The target is a bacterial SCP2 domain-containing protein.

Target sequence: MSVVRDYFEKTLPANIEADPDKAASIGAVYQFNITGEDAGTWAVDFTADENWVTVGPNADAQCTVIVSGTDFADMISGKLPGPQAFMMGKLKIEGDMGLAMKLGNVLG

Starting minibinder: SEEEEKFREAAELFFKMFEEAKEFFEELEELEDEEEKRRLRERARERLEELFEELREVLKDDEEKRERLEEFHRLLLEAIERA

A model of the two together, with the target as the first chain:
């Protein structure tokens, strides 16, 4: 079982459902390009009423996050803070950096 | 060592810059008046520039981290203009 896939397809939707006002406050569309182990592409649409997470790219994404599966797992477990991941070159952001910063309120 | 202390100082400054920028975007989102938004953007730009300059000095001998810092600063300025 992929830790990354389980996070996007089970954990994250459950967390959004538990606190929908927080998800609505983000109000944007993201794409996650996970590389290396457990590689894959997921889109997260916080503007939706349901089905917030989909498998595959979303051309409407305003912020794309690129990170390895191992590093992503370390980030969601709290072992690797996002700012440190960025400065170490482990995390790449394309698009709106302000939206990337809002993710900290929901991811984790 | 002196290098370890510099890395710790750089990490603390970068985290501070990150958190202050995040707070700026949260505050901006709550405002509706365009004049108030413009003033907040100006204050944020000035404050973040102060932190950026401190961090550039600490990282002056670390080319790789300096490049990451410049990339962060560029992306941040673009986001401020769009907000």
């Amino acid at each position: 079982m992929s830790v990354v896939r389980d996070y996007f397809e089970k954990t994250l939707p459950a967390n959004i459902e538990a606190d929908p006002d927080k998800a609505a406050s983000i109000g944007a569309v993201y794409q996650f390009n996970i590389t290396g182990e457990d590689a894959g592409t997921w889109a997260v649409d916080f503007t939706a009423d349901e089905n917030w997470v989909t498998v595959g790219p979303n051309a409407d994404a305003q912020c794309t996050v690129i990170v390895s599966g191992t590093d992503f797992a370390d980030m969601i477990s709290g072992k690797l803070p996002g700012p440190q991941a960025f400065m170490m070159g482990k995390l790449k952001i394309e698009g709106d950096m302000g939206l990337a910063m809002k993710l900290g309120n929901v991811l984790g | 060592s002196e290098e370890e202390e510099k890395f710790r100082e750089a990490a603390e400054l970068f985290f501070k810059m990150f958190e202050e920028a995040k707070e700026f975007f949260e505050e901006l989102e709550e405002l509706e008046d365009e004049e108030e938004k413009r003033r907040l953007r100006e204050r944020a730009r000035e404050r973040l520039e102060e932190l950026f300059e401190e961090l550039r000095e600490v990282l002056k001998d670390d080319e790789e981290k300096r490049e990451r810092l410049e990339e962060f600063h560029r992306l941040l300025l673009e986001a401020i203009e769009r907000a």

Every structure and every effect on binding described here comes from computation rather than experiment.

## Mutant 1: p.Leu69Asp

The substitution p.Leu69Asp is predicted to impair binding severely. Leu69, in the binder's third helix, only grazes the target's Met87, yet the mutant cannot be placed on the target with confidence. So slight a contact hardly explains this; a charge in place of leucine may disturb the binder's own packing.

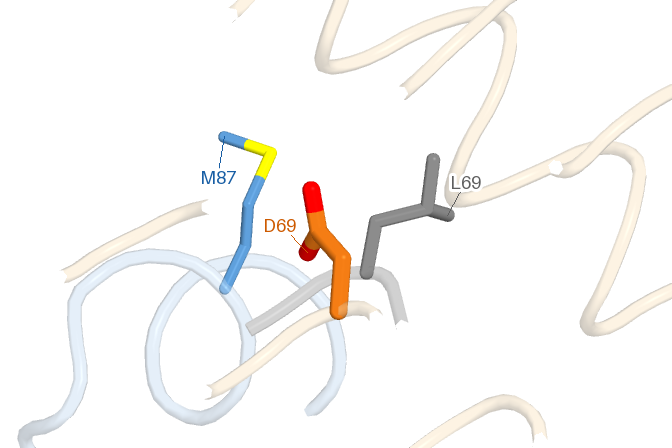
The site of p.Leu69Asp beside target Met87, with the old side chain gray, the new one orange and the target blue. Only one of the repeated predictions is pictured each time, with dashes for its possible hydrogen bonds; a bond that most other predictions lack is treated as absent in the text.

## Mutant 2: p.Ala21Leu

Carrying p.Ala21Leu, the binder is predicted to be far poorer than the baseline, here still the starting design. Ala21, in the first helix, rests against target Met101, and with leucine no reliable complex emerges. The space probably fits a methyl group but not a bulky side chain.

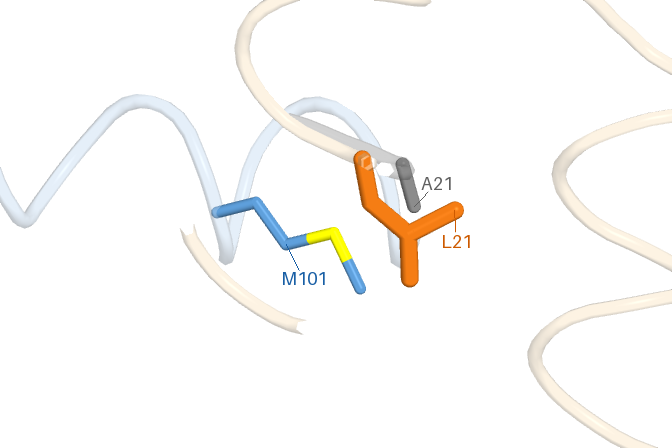
The site of p.Ala21Leu beside target Met101.

## Mutant 3: p.Phe15Leu

With p.Phe15Leu, the binder is expected to bind about as before. Phe15, in the first helix, lies against target Pro83, which the shorter leucine only brushes. This ring contact seems to contribute little, and the baseline stays unchanged.

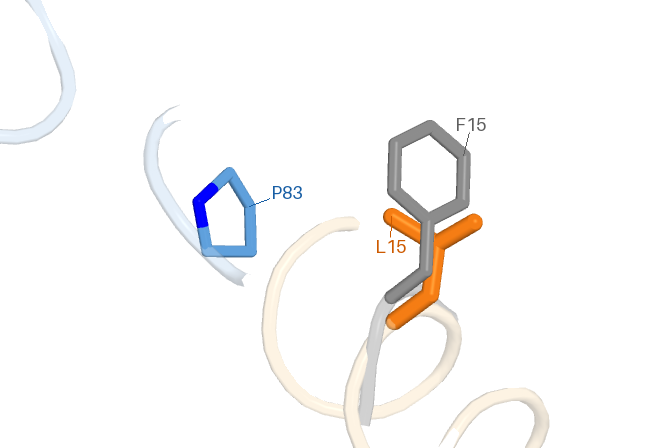
The site of p.Phe15Leu beside target Pro83.

## Mutant 4: p.Glu29Gln

The substitution p.Glu29Gln weakens predicted binding. Glu29, in the first helix, forms a salt bridge with target Lys102, whereas glutamine makes only glancing contact with that lysine and target Ser25. The side chains are similar in size, so the missing negative charge is the likely cause.

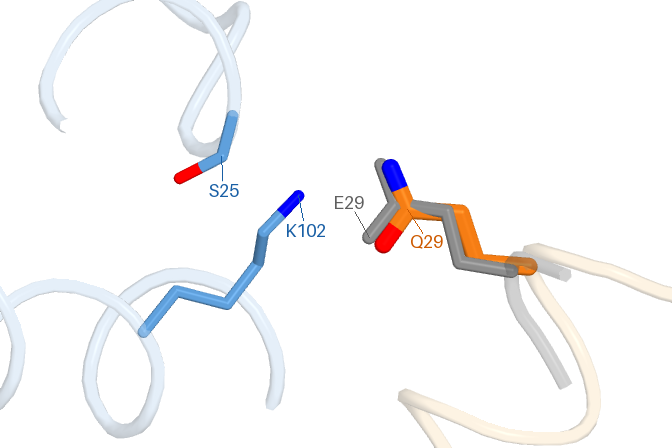
The site of p.Glu29Gln near target Ser25 and Lys102.

## Mutant 5: p.Arg41Lys

With p.Arg41Lys in place, the model favors the mutant over the baseline. Position 41 lies in the binder's second helix, and neither arginine nor lysine keeps any steady contact with the target. The contacts do not explain the gain, but Lys41 is carried forward.

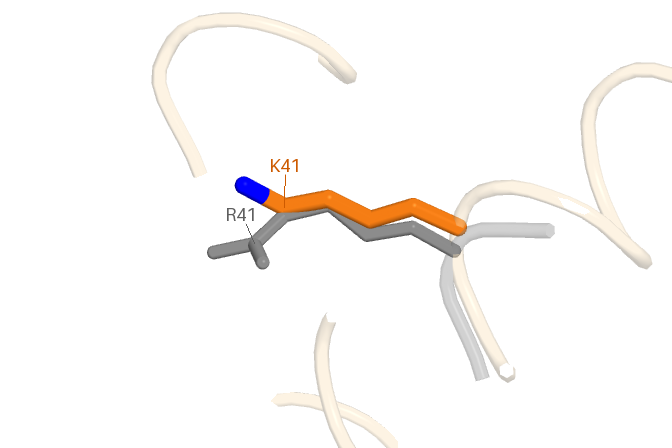
The site of p.Arg41Lys, with no target residue close enough to be drawn.

## Mutant 6: p.Glu49Arg

With p.Glu49Arg, the binder may well bind more avidly, according to the prediction. This charge reversal in the second helix makes no lasting target contact before or after. Elsewhere, binder Leu76 now meets target Met97, so a small shift in the helices may be responsible. Arg49 joins Lys41 in the baseline.

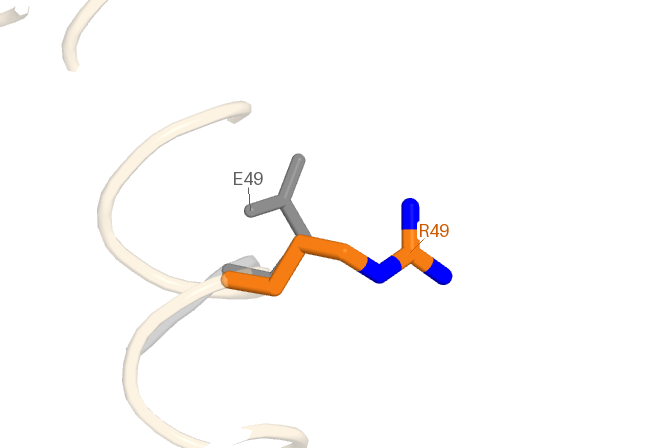
The site of p.Glu49Arg, with no target residue close enough to be drawn.

## Mutant 7: p.Phe15Met

The substitution p.Phe15Met leaves predicted binding essentially unmoved. In the present baseline, Phe15 touches target Pro81 and Pro83. Methionine retains only Pro83, and binder Lys65 loses contact with target Met87. As with leucine, a nonaromatic hydrophobic residue seems adequate here, and Phe15 is retained.

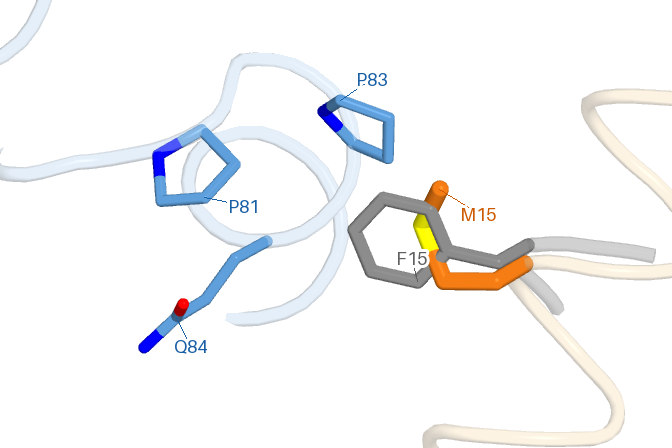
The site of p.Phe15Met near target Pro81, Pro83 and Gln84.

## Mutant 8: p.Arg68Glu

Carrying p.Arg68Glu, the binder is predicted to fall far below the baseline. Arg68, in the third helix, hydrogen-bonds to the backbone of target Phe86 and Leu91 and lies against Phe86, Met87 and Gly89. The glutamate mutant has no dependable binding arrangement. A carboxylate cannot donate hydrogen bonds and is plausibly repelled by the backbone carbonyls here.

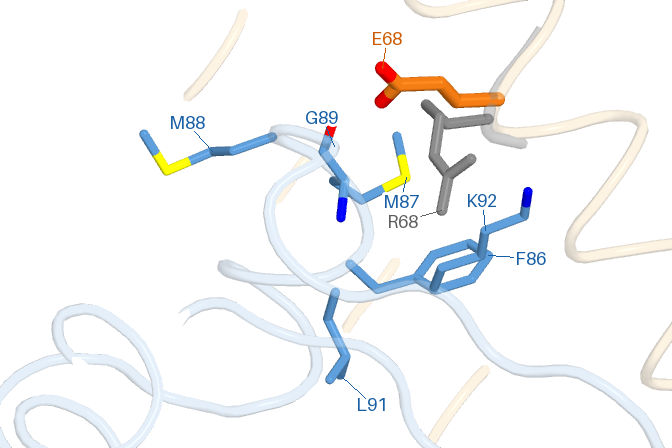
The p.Arg68Glu mutant laid onto the baseline's pose, near target Phe86, Met87, Gly89 and Leu91.

## Mutant 9: p.Ala21Leu

With p.Ala21Leu, now alongside Lys41 and Arg49, the binder is expected to bind far less avidly. Alanine's snug contact with target Met101 again gives way to an uncertain complex. The repeat on a new background supports the inference that leucine crowds this site.

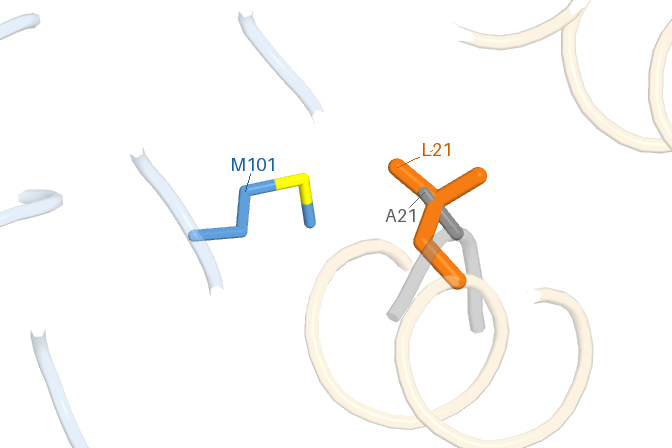
The p.Ala21Leu mutant laid onto the baseline's pose, beside target Met101.

## Mutant 10: p.Glu29Asp

The substitution p.Glu29Asp makes little difference to predicted binding. Aspartate is one methylene shorter than glutamate but preserves the salt bridge to target Lys102. Set beside the glutamine mutant, this suggests that charge matters more than length. The baseline keeps Glu29.

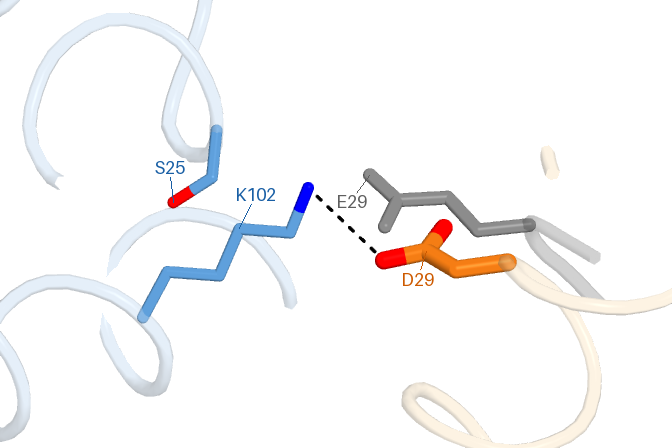
The site of p.Glu29Asp near target Ser25 and Lys102.

## Mutant 11: p.Arg68Asn

With p.Arg68Asn in place, the binder is predicted to be better than the baseline. Asparagine gives up arginine's contacts with target Phe86, Gly89 and Leu91, remains against Met87 and hydrogen-bonds to its backbone. Meanwhile, binder Phe7 reaches target Met87 and Met88, and binder Phe14 reaches target Phe86.

Positive charge is therefore not required at position 68. Unlike glutamate, both arginine and asparagine can donate hydrogen bonds, and the shorter donor may let the first helix settle closer. Asn68 is carried forward.

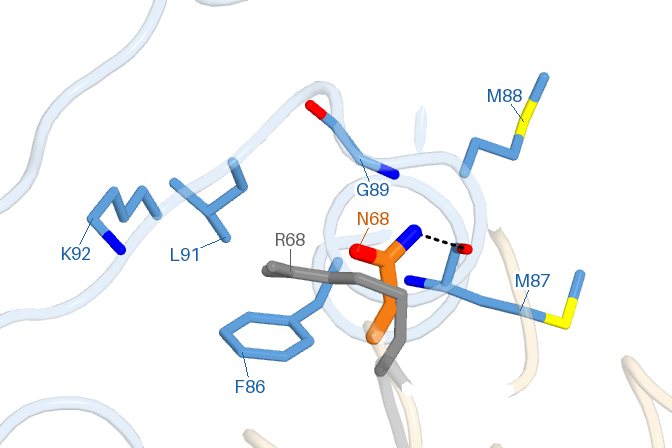
The site of p.Arg68Asn near target Phe86, Met87, Gly89 and Leu91.

## Mutant 12: p.Phe14Asp

With p.Phe14Asp, the binder is expected to bind less avidly. Phe14, in the first helix, covers target Pro83, Phe86 and Met87. Aspartate still touches Pro83 and Met87 and adds a hydrogen bond to the Gln84 backbone, but it loses Phe86. Binder Leu69 gains contact with target Met87, while binder Phe15 and Phe72 part from target Pro83 and Met101, respectively. The new hydrogen bond apparently cannot repay the cost of replacing a ring with a charge on this nonpolar patch.

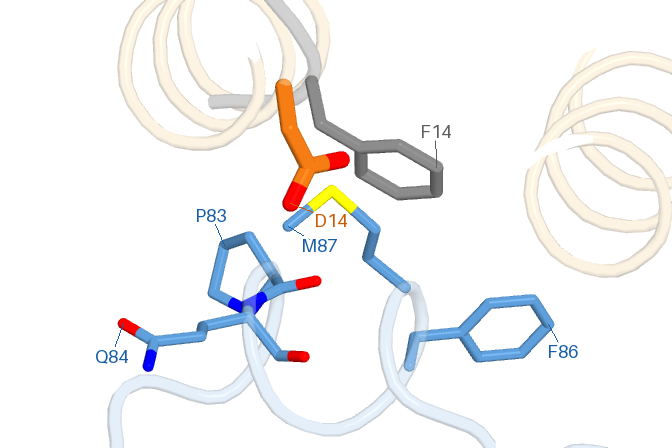
The site of p.Phe14Asp near target Pro83, Gln84, Phe86 and Met87.

## Mutant 13: p.Phe72Val

The substitution p.Phe72Val sharply reduces predicted binding. Phe72, in the third helix, spans target Phe86, Met97 and Met101, whereas valine reaches only Phe86. Binder Phe18 gains a contact with Phe86, but this probably cannot make up for the space left beside the methionines.

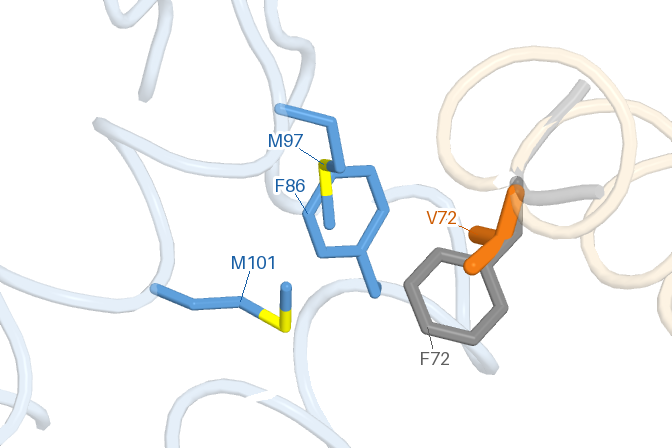
The site of p.Phe72Val among target Phe86, Met97 and Met101.

## Mutant 14: p.Phe72Ile

Carrying p.Phe72Ile, the binder is predicted to be much poorer than the baseline. Isoleucine, like valine, keeps target Phe86 and loses Met97 and Met101. New hydrogen bonds from binder Asn68 to target Lys92 and the Phe86 backbone do not rescue it. Hydrophobicity alone seems insufficient: both β-branched residues lack the ring's reach and are also less suited to a helix.

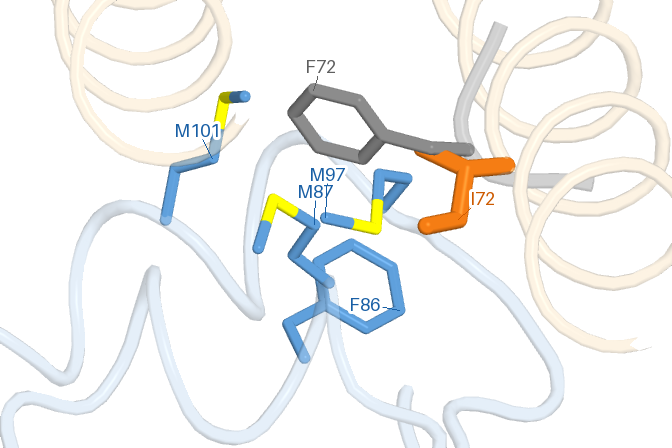
The site of p.Phe72Ile among target Phe86, Met87, Met97 and Met101.

## Mutant 15: p.Glu29Asp

With p.Glu29Asp, this time alongside Asn68, the binder is expected to bind much as before. Either acid again pairs with target Lys102, perhaps because the flexible lysine accommodates both lengths. Glu29 stays in the baseline.

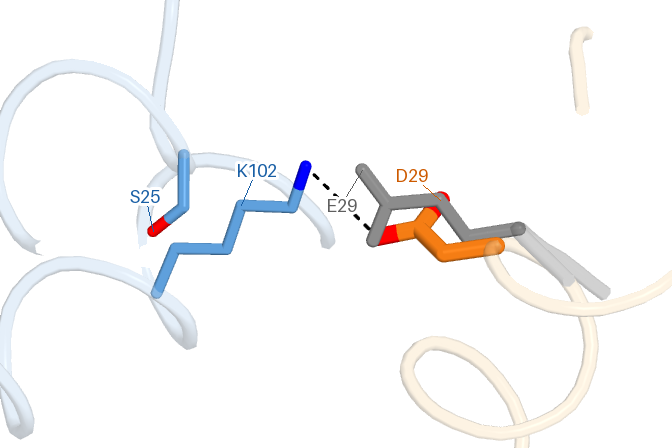
The site of p.Glu29Asp on the Asn68 background, near target Ser25 and Lys102.

## Mutant 16: p.Glu71Phe

The substitution p.Glu71Phe is predicted to be very damaging to binding. Glu71, in the third helix, just skims target Phe86 and Ile93, and the phenylalanine mutant yields no trustworthy complex. Those faint contacts leave the cause open, though a rigid ring may not fit where a flexible polar side chain can turn toward water.

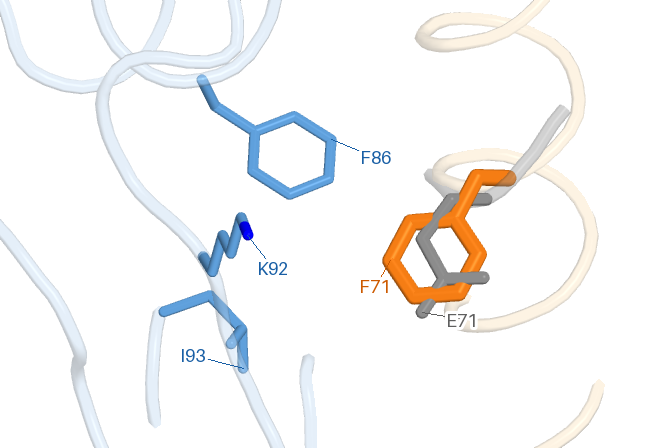
The site of p.Glu71Phe near target Phe86, Lys92 and Ile93.

## Mutant 17: p.Glu35Gly

With p.Glu35Gly in place, the binder is computed to be on par with the baseline. Neither residue at this second-helix position holds a contact with the target. Glycine generally destabilizes helices, but no penalty shows here, and the substitution is not kept.

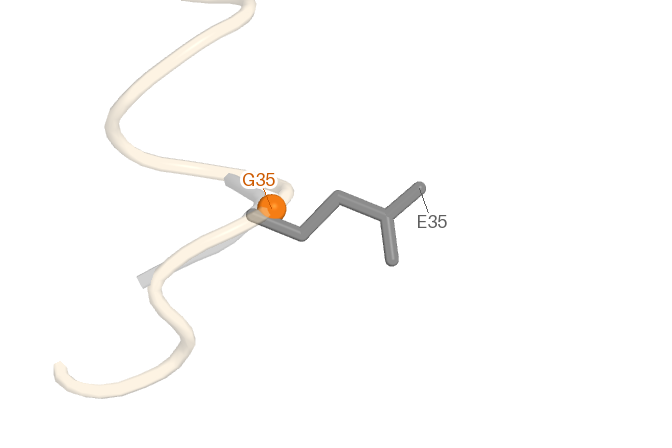
The site of p.Glu35Gly, with no target residue close enough to be drawn.

## Mutant 18: p.Phe25Val

With p.Phe25Val, the binder is expected to bind far more avidly. Phe25, in the first helix, presses against target Gly98 and Met101, while valine touches only Met101. Binder Ala11 gains target Gln84, and binder Glu71 now sits firmly against target Phe86. In exchange, binder Phe14, Phe15 and Ala21 lose target Phe86, Pro83 and Met101, respectively.

These trades do not by themselves explain so large a gain. The ring may have propped the binder away from the target, with valine allowing a better overall fit. Val25 enters the baseline.

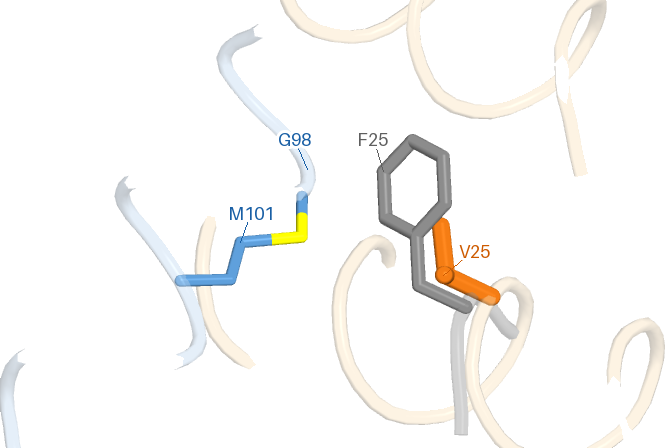
The site of p.Phe25Val beside target Gly98 and Met101.

## Mutant 19: p.Ala79Asp

The substitution p.Ala79Asp greatly weakens predicted binding. Ala79, in the third helix, rests on target Met97. Aspartate keeps that contact and hydrogen-bonds to the Gly98 backbone, but it brings a negative charge close to target Asp96, and binder Val25 loses target Met101. Repulsion and the disturbed packing probably outweigh the hydrogen bond.

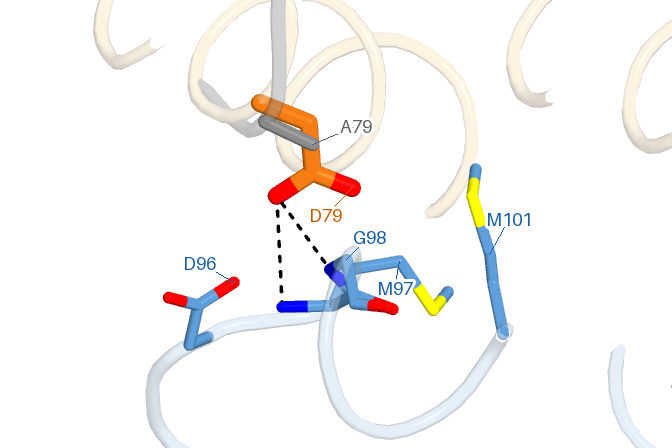
The site of p.Ala79Asp near target Asp96, Met97, Gly98 and Met101.

## The final design

The best design overall is mutant 18, which carries p.Phe25Val + p.Arg41Lys + p.Glu49Arg + p.Arg68Asn. Its modelled interface is confident, and it is predicted to bind far better than the starting design.

Final sequence: SEEEEKFREAAELFFKMFEEAKEFVEELEELEDEEEKRRLKERARERLRELFEELREVLKDDEEKRENLEEFHRLLLEAIERA

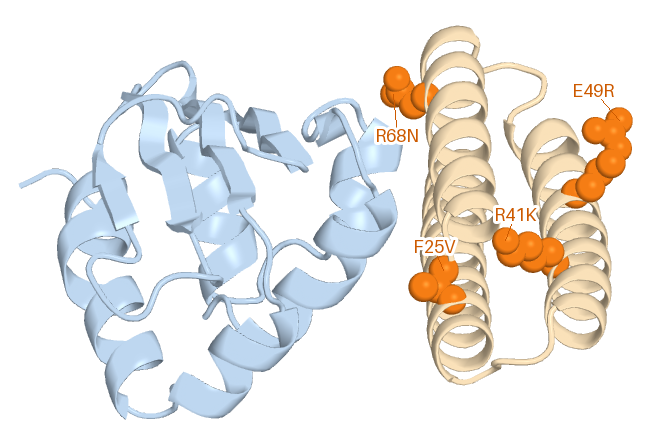
The whole final complex, with the target pale blue, the binder pale orange and the side chains that differ from the start as orange spheres.

## What the target wants

The predictions favor a binder whose first and third helices cover the nonpolar surface formed by target Pro83, Phe86, Met87, Met97 and Met101. Aromatic rings suit binder position 72, against Phe86 and Met97, and position 14, against Pro83 and Met87. Binder Phe7, Ala11, Phe18, Lys22, Lys65 and Leu75 extend the packing, although their individual roles are untested. Position 15 accepts leucine or methionine as well as phenylalanine.

Near target Met101, the predictions favor modest side chains: alanine at binder position 21 and valine at 25. At position 68 they favor a short, neutral hydrogen-bond donor facing the target's Met87 backbone. Around this patch they favor complementary charge, with either acid at binder position 29 for target Lys102; binder Arg82 likewise pairs with target Asp96, though it is never varied. Lys41 and Arg49 are also favored, without any steady target contact of their own.

The predictions argue against acids at binder positions 14, 68, 69 and 79, added bulk at 21 and 71, smaller β-branched residues at 72, and loss of the charge at 29.